# Side-chain swaps in an antibody designed against an acyl carrier protein

The starting design is an antibody Fv modelled against the helices and adjoining loops of an acyl carrier protein from Actinomycetes. However plausible they look, all structures and binding effects here are computed, not measured.

Target sequence: MTTDQSVEQGSRAAIERELLSFLEQRLRTSVAPDRDLFAEGLITSLFAMELVVQLEQTFDVSIVGPDLKMDSFRSVNAMADLVHRLQRAAPTDGA

Starting design: VH: QVQLLESGGGLVQPGGSLRLSCAASGFTLDYFPVSWVRQAPGKGLEWVSGISGYSGSTYYADSVKGRFTISRDNSKNTLYLQMNSLRAEDTAVYYCARALRLRPYAVEFGYWGQGTLVTVSS VL: QSVLTQPPSASGTPGQRVTISCSGSSSNIGDGDVSWYQQLPGTAPKLLIYKNNRRPSGVPDRFSGSKSGTSASLAISGLQSEDEADYYCSASVSGTVAVVFGGGTKLTVL

Folding the sequences together gives this model.
């Protein structure tokens, strides 16, 4: 076992930056990572479904079962934490 | 929106040098694996060189090793290919390509530029 | 010579299913992941299949991939005239970003 803590920590930061880049482009506004995207009306349920597809593809994760819930997508922080956890739980052939 | 825009192609004599650029937008260049892939006129695709995600380790096809150098400037979000000691067989359209997935060694190229033509001829 | 072997051509009529084979070795297809690309004339390649059998967003489910041992296959069901293109397989080399390509298959829709 090689602990990839530096890579995993960099991966969390990279996940957050790519999420911010995607969301700020789509929403045409800056997004603080802790901002509640549903409560502030920035995303809809339809848009959240698009996010699931984008997260699964870009980050090579599967978002199913208990993870497929509104709280998982409430903020950039929530999404980044979810994606980071899922990537670590399922190391890939390329990681 | 992810975009890749190659530039720097042109006509060069054998033994000459050329530097290709790939301006990236819509993503952070240093996290995704990125590569140069070339296609000689009427021929198939050939992987040339790539940089791994995060660590930035560089890799080269045997046909270009020692002559080409891949690099990136993360402050400009730009990938480069320095091509030295050019030969006629290096004549090709050169594409910049990014991995689909944010993984250090992902090499399924989900995003491509339009290509830039390099012609090596006397 | 390309590292991966593909038939130089394939053909079918609209509505049919066509398959394109890709043959390699244990060091590439055997240990690595296979991808497939479509290239229309004068354009950059487009990713159709990655990780052997997954489709990127926007690719119709009539495109499917499979891998067995050191060989891979792309299947196109419900063939359409716009599927007429060149198709390339590729395989990863584990632990690096190196990639090997097949020589390409020209698909003609009759």

Numbering runs sequentially along each chain, not by an antibody scheme. Heavy-chain CDR-H1 lies along the target helix bearing Ala14, Arg17 and Glu18, while CDR-H3 reaches from that helix to target Gln57 through Asp60. Target Asp60 forms salt bridges with heavy-chain Arg101 and Arg103 and with light-chain Lys51 and Arg54. Each mutant is made from, and compared with, the best design so far.

Mutant 1. Heavy-chain R101K replaces a CDR-H3 arginine that rests against target Asp60 and pairs with its charge. The swap is expected to hurt greatly and is dropped. No reliable pose emerges. Since lysine keeps the charge, the reach or broad hydrogen-bonding head of arginine may be what matters.

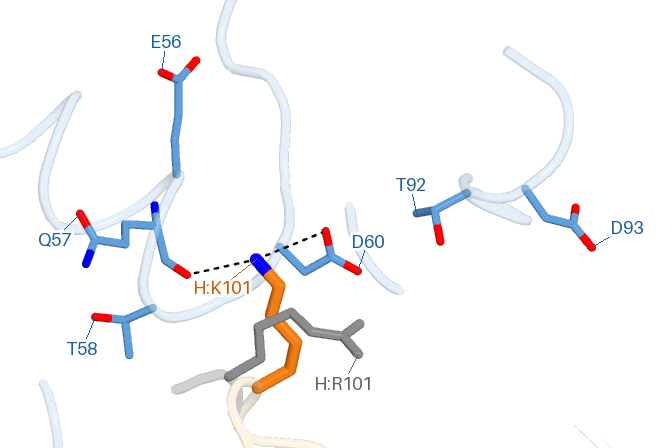
Heavy-chain R101K near target Gln57, Asp60 and Asp93, with the old side chain gray, the new one orange and target residues blue. Throughout, dashed lines are the polar contacts of just the one model drawn; the description keeps to bonds found in a majority of the models.

Mutant 2. Heavy-chain R101I puts a branched hydrocarbon in place of the same partner of target Asp60. This is expected to hurt, so Arg101 stays. The pose is uncertain, but isoleucine cannot form a salt bridge, a likely cost. Why it fares less badly than lysine is unexplained.

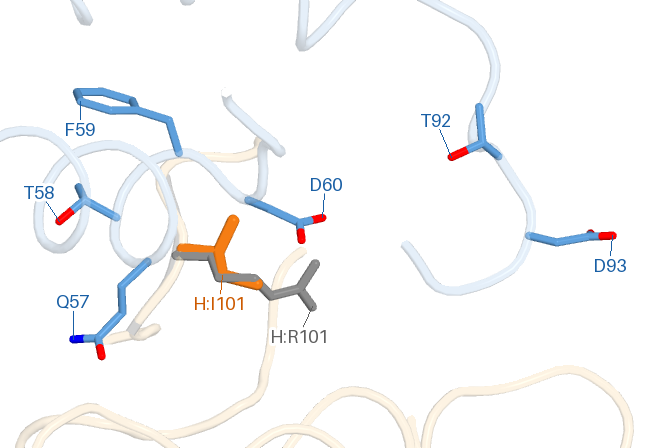
Heavy-chain R101I near target Thr58, Phe59, Asp60 and Asp93.

Mutant 3. Heavy-chain G26T, Y54T and P104T place a threonine in each heavy-chain CDR. Gly26 grazes target Ser21, Tyr54 lies against target Ser11 and Ala14, and Pro104 has no lasting contact. Together they are expected to hurt, and none is kept. The complex cannot be placed with confidence; lost aromatic packing or altered loop shape could be responsible.

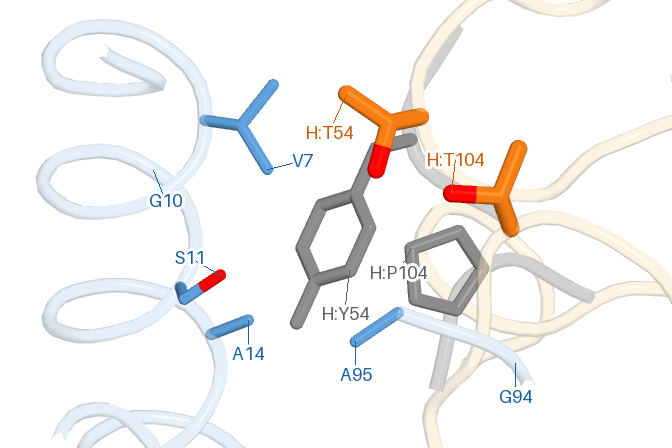
Heavy-chain Y54T and P104T, overlaid on the earlier pose, with target Ser11, Ala14, Gly94 and Ala95.

Mutant 4. Heavy-chain P104Y changes only that CDR-H3 proline, which has no steady target partner. The tyrosine is expected to hurt and is set aside. Its contacts are unresolved. Proline restricts the backbone, so it may help position the neighbouring residues that do touch the target.

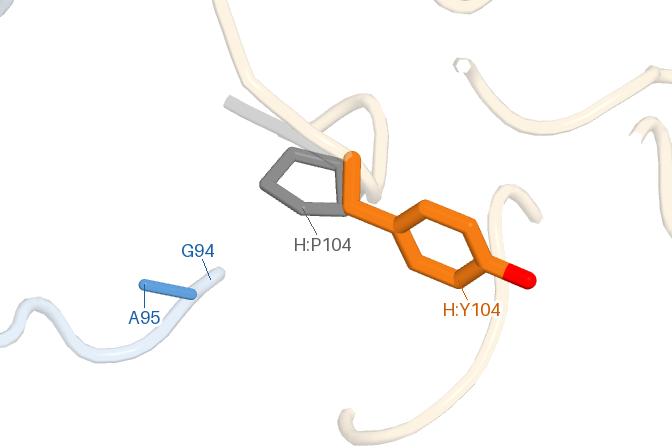
Heavy-chain P104Y, overlaid on the earlier pose, near target Gly94 and Ala95.

Mutant 5. Heavy-chain Y31N shrinks a CDR-H1 residue that leans on target Ala14 and Arg17 and hydrogen-bonds to the latter. The swap is expected to help and is carried forward. Asn31 retains the Ala14 contact and Arg17 bond, and now touches and hydrogen-bonds to target Glu18. The backbone of heavy-chain Leu102 also gains a bond to target Gln87. A compact amide, able to donate and accept hydrogen bonds, probably suits this pair of opposite charges.

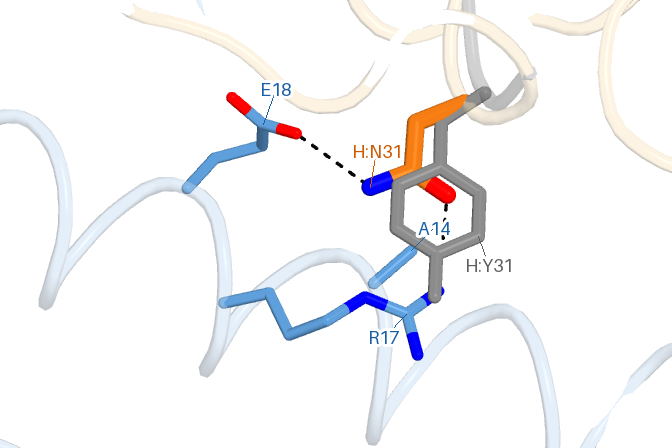
Heavy-chain Y31N beside target Ala14, Arg17 and Glu18.

Mutant 6. Heavy-chain L100Y enlarges the CDR-H3 leucine that sits against target Gln57. In this design it is expected to hurt greatly, and leucine remains. No dependable pose shows why. The ring may be hard to accommodate with the loop's present neighbours.

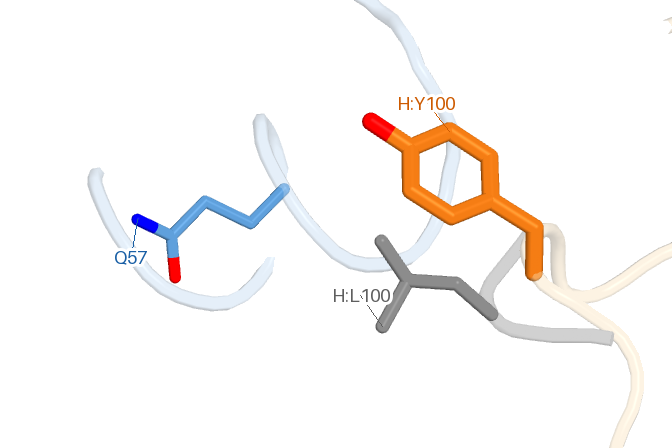
Heavy-chain L100Y beside target Gln57.

Mutant 7. Heavy-chain F32H, L100V and L102Y alter three hydrophobic residues. Phe32 touches target Glu18 and Thr58, and Leu100 touches target Gln57. Leu102 nestles among target Ala14, Ile15 and Phe59, with backbone bonds to Thr58 and Gln87. The set is expected to hurt severely and is discarded. Disrupted central packing is plausible, but the pose is uncertain and no single swap can be blamed.

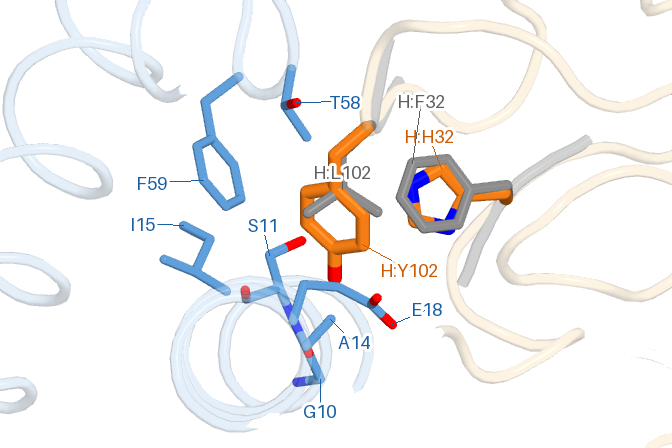
Heavy-chain L102Y and F32H, overlaid on the earlier pose, with target Ala14, Ile15, Glu18, Thr58 and Phe59.

Mutant 8. Heavy-chain G26H, D30S and Y54L change the interface's rim. The Gly26 backbone now bonds to target Ser21 and Gln25, Asp30 brushes target Arg17, and Tyr54 skims target Gly10 and Ser11. Predicted binding is about unchanged, and the swaps are not kept. His26 rests on target Gln25, while Ser30 and Leu54 make no steady contact. Heavy-chain Leu102 gains target Glu18 but loses Ile15 and the Gln87 bond, so gains and losses may cancel.

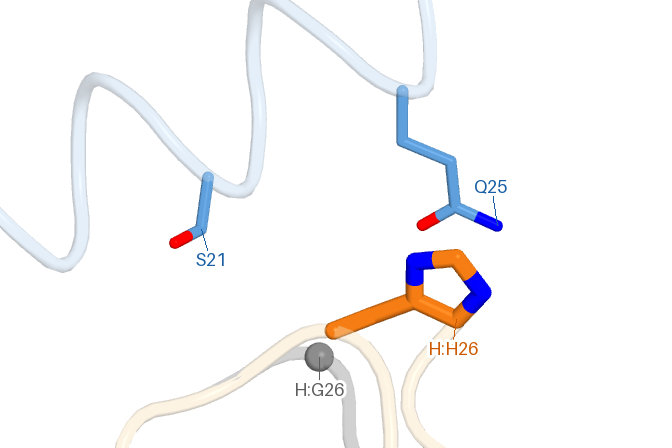
Heavy-chain G26H near target Ser21 and Gln25.

Mutant 9. Light-chain S57Q lengthens a CDR-L2 residue whose backbone hydrogen-bonds to target Gln57. It is expected to make little difference, so the best design so far stands. The glutamine preserves that bond and reaches target Val53, a contact apparently worth little by itself.

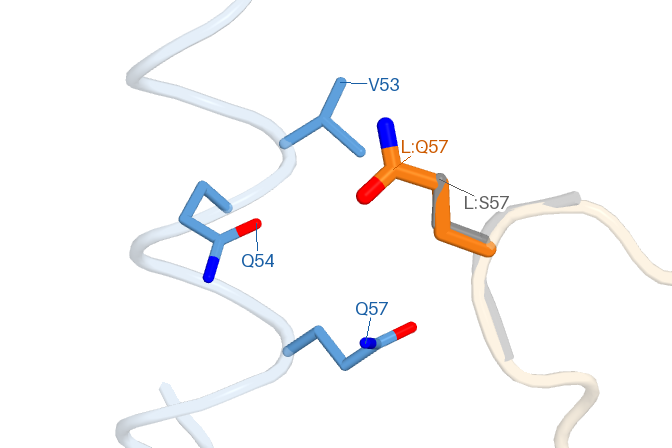
Light-chain S57Q near target Val53, Gln54 and Gln57.

Mutant 10. Heavy-chain R103I removes a CDR-H3 arginine that touches target Gln87 and engages both the carboxylate and backbone of target Asp60. The swap is expected to hurt greatly and is rejected. No trustworthy pose results, but isoleucine's side chain can supply neither the salt bridge nor the hydrogen bond, which likely explains the loss.

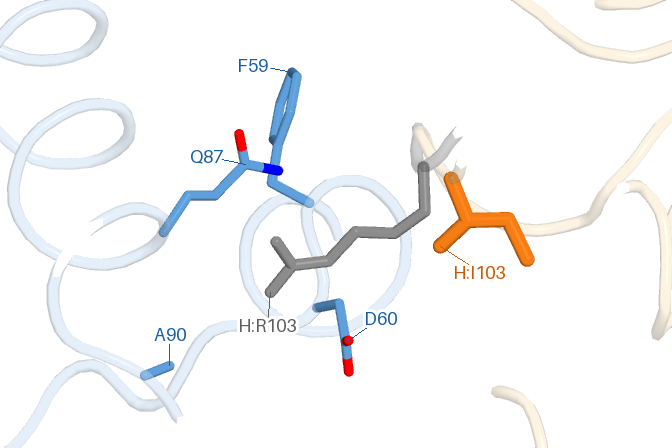
Heavy-chain R103I, overlaid on the earlier pose, near target Phe59, Asp60 and Gln87.

Mutant 11. Heavy-chain F27L, F32Y and Y54S exchange three aromatic residues. Phe32 presses on target Glu18 and Thr58, whereas Phe27 only grazes target Glu18 and Ser21, and Tyr54 target Gly10 and Ser11. This combination is expected to hurt badly and goes no further. Its contacts cannot be assigned. The hydroxyl at position 32 might crowd the interface, or losing Phe27 might loosen CDR-H1, but the effects are not separated.

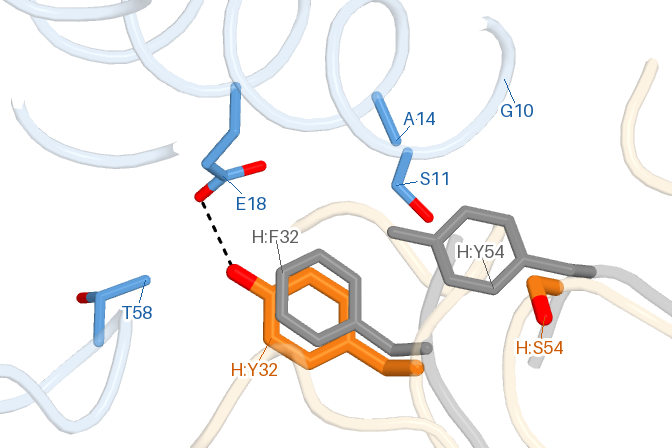
Heavy-chain F32Y and Y54S with target Gly10, Ser11, Ala14, Glu18 and Thr58.

Mutant 12. Heavy-chain L102M gives an unbranched side chain to the residue lodged against target Ala14, Ile15 and Phe59. It is expected to help and joins Y31N in the best design so far. Met102 keeps those contacts and the backbone bond to target Thr58, adding Glu18 but losing the Gln87 bond. Elsewhere, heavy-chain Thr28 bonds to target Arg17, and heavy-chain Tyr54 engages target Gln9 and Gly10. Heavy-chain Asn31 releases target Ala14 and Arg17, and heavy-chain Arg103 leaves target Gln87. Flexible methionine probably fits the space between the helices more closely.

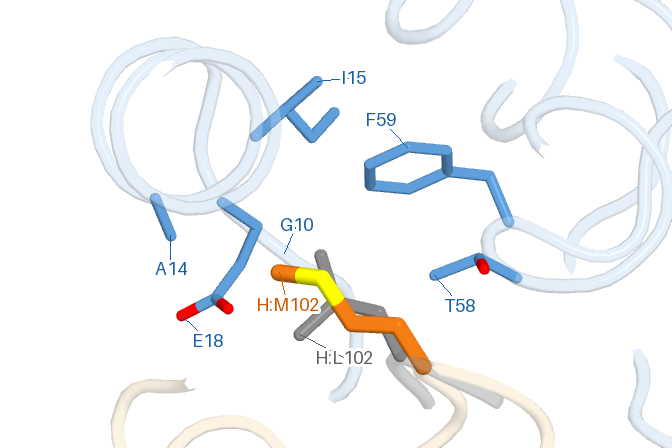
Heavy-chain L102M among target Ala14, Ile15, Glu18, Thr58 and Phe59.

Mutant 13. Heavy-chain L29V and L100Y come with light-chain S57Q. Leu29 in CDR-H1 has no steady target contact, while Leu100 touches target Gln57 and the Ser57 backbone bonds to it. The trio is expected to help, and all three are kept. Val29 stays clear of the target, Tyr100 both touches and hydrogen-bonds to target Gln57, and the light-chain glutamine adds contact with target Val53. Backbone bonds form from light-chain Arg55 to target Gln57 and from heavy-chain Met102 to target Gln87, while heavy-chain Thr28 loses its bond to target Arg17. Alone, before Met102 was present, L100Y was expected to hurt greatly and S57Q to be neutral. The gain may therefore depend on context, and no single swap earns the credit.

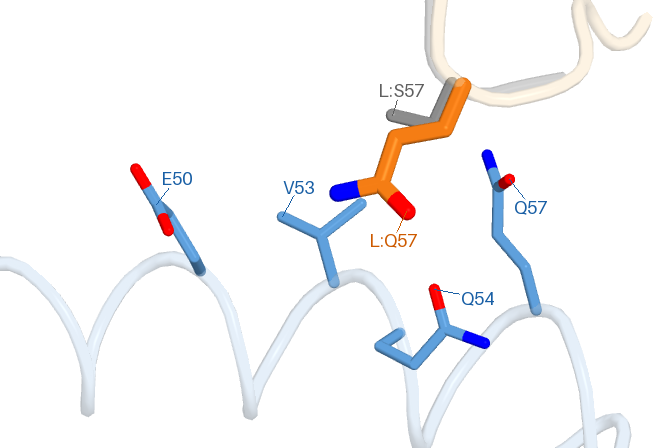
Light-chain S57Q with target Glu50, Val53, Gln54 and Gln57.

Mutant 14. Heavy-chain Y54T shortens the CDR-H2 tyrosine, which now lies along target Glu8, Gln9 and Gly10 and bonds to the Gly10 backbone. The swap is expected to hurt, so tyrosine stays. Threonine makes no lasting contact and is probably too short to reach this loop.

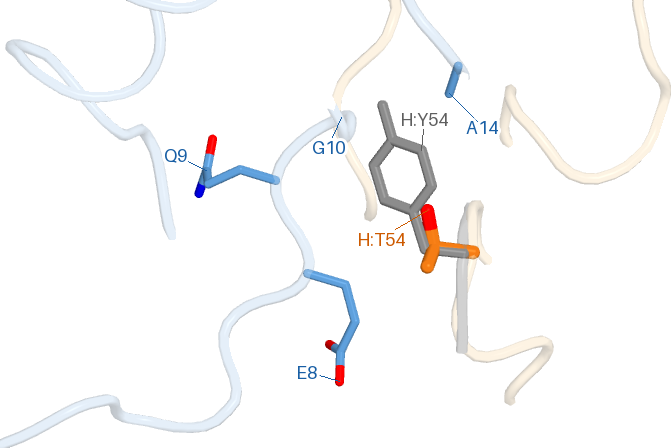
Heavy-chain Y54T near target Glu8, Gln9, Gly10 and Ala14.

Mutant 15. Light-chain G32N adds a side chain to a CDR-L1 position with no steady target contact. It is expected to hurt greatly and is dropped. The pose is unreliable, and contacts offer no explanation. Glycine may permit a backbone shape or close fit that the antibody needs.

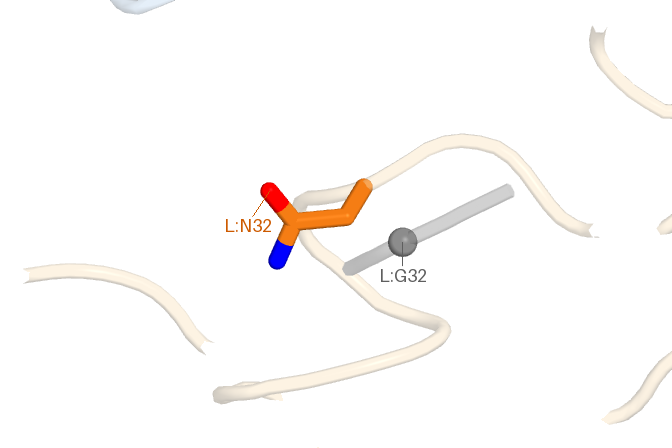
Light-chain G32N, with no target residue close enough to be drawn.

Mutant 16. Heavy-chain P104R replaces the CDR-H3 proline, which now just brushes target Glu8. The swap is expected to hurt greatly, and proline remains. Arg104 does lie against Glu8 and form a salt bridge, so the new contacts do not explain the loss. As with tyrosine here, giving up proline's hold on the loop is a plausible cause.

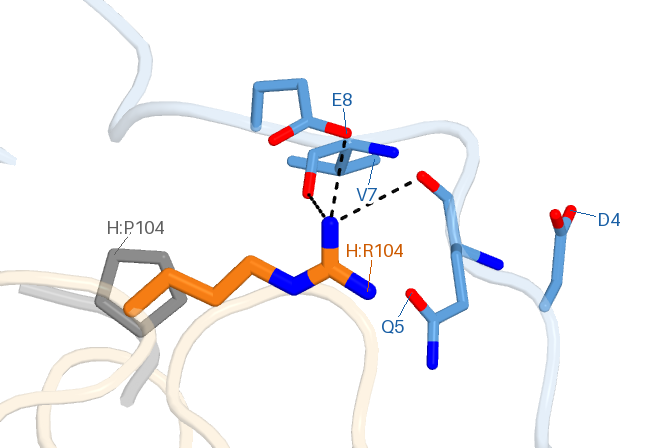
Heavy-chain P104R near target Asp4, Gln5, Val7 and Glu8.

The overall best is mutant 13, carrying heavy-chain L29V, Y31N, L100Y and L102M with light-chain S57Q. It is predicted to bind far better than the starting design, with moderate confidence in the modelled interface.

Final design: VH: QVQLLESGGGLVQPGGSLRLSCAASGFTVDNFPVSWVRQAPGKGLEWVSGISGYSGSTYYADSVKGRFTISRDNSKNTLYLQMNSLRAEDTAVYYCARAYRMRPYAVEFGYWGQGTLVTVSS VL: QSVLTQPPSASGTPGQRVTISCSGSSSNIGDGDVSWYQQLPGTAPKLLIYKNNRRPQGVPDRFSGSKSGTSASLAISGLQSEDEADYYCSASVSGTVAVVFGGGTKLTVL

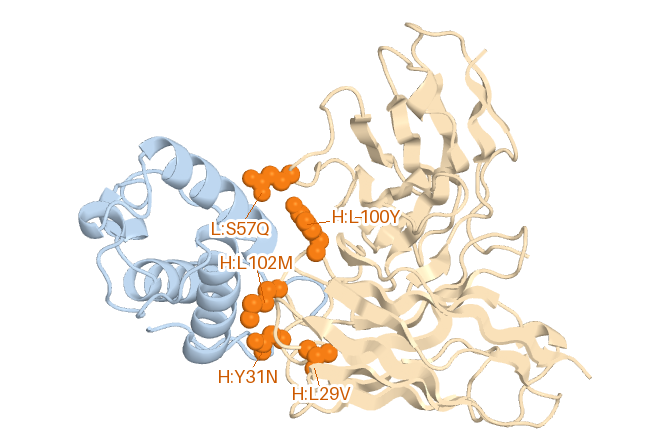
The final complex, with the target pale blue, the binder pale orange and side chains that differ from the start as orange spheres.

The predictions favor an interface built around CDR-H3, with arginines at heavy-chain 101 and 103 engaging target Asp60, backed by light-chain Lys51 and Arg54. Between the arginines, they favor flexible, hydrophobic methionine against target Ala14, Ile15 and Phe59. Around this core, the preferred heavy chain offers a small amide at 31 to target Glu18, retains Phe32 beside it, and reaches the target's N-terminal loop with Tyr54. Heavy-chain Tyr100 is favored against target Gln57 only in the company of the other retained swaps. The predictions argue against replacing either arginine, even with lysine at 101, and against disturbing heavy-chain Pro104 or light-chain Gly32, which seem to matter despite scarcely meeting the target.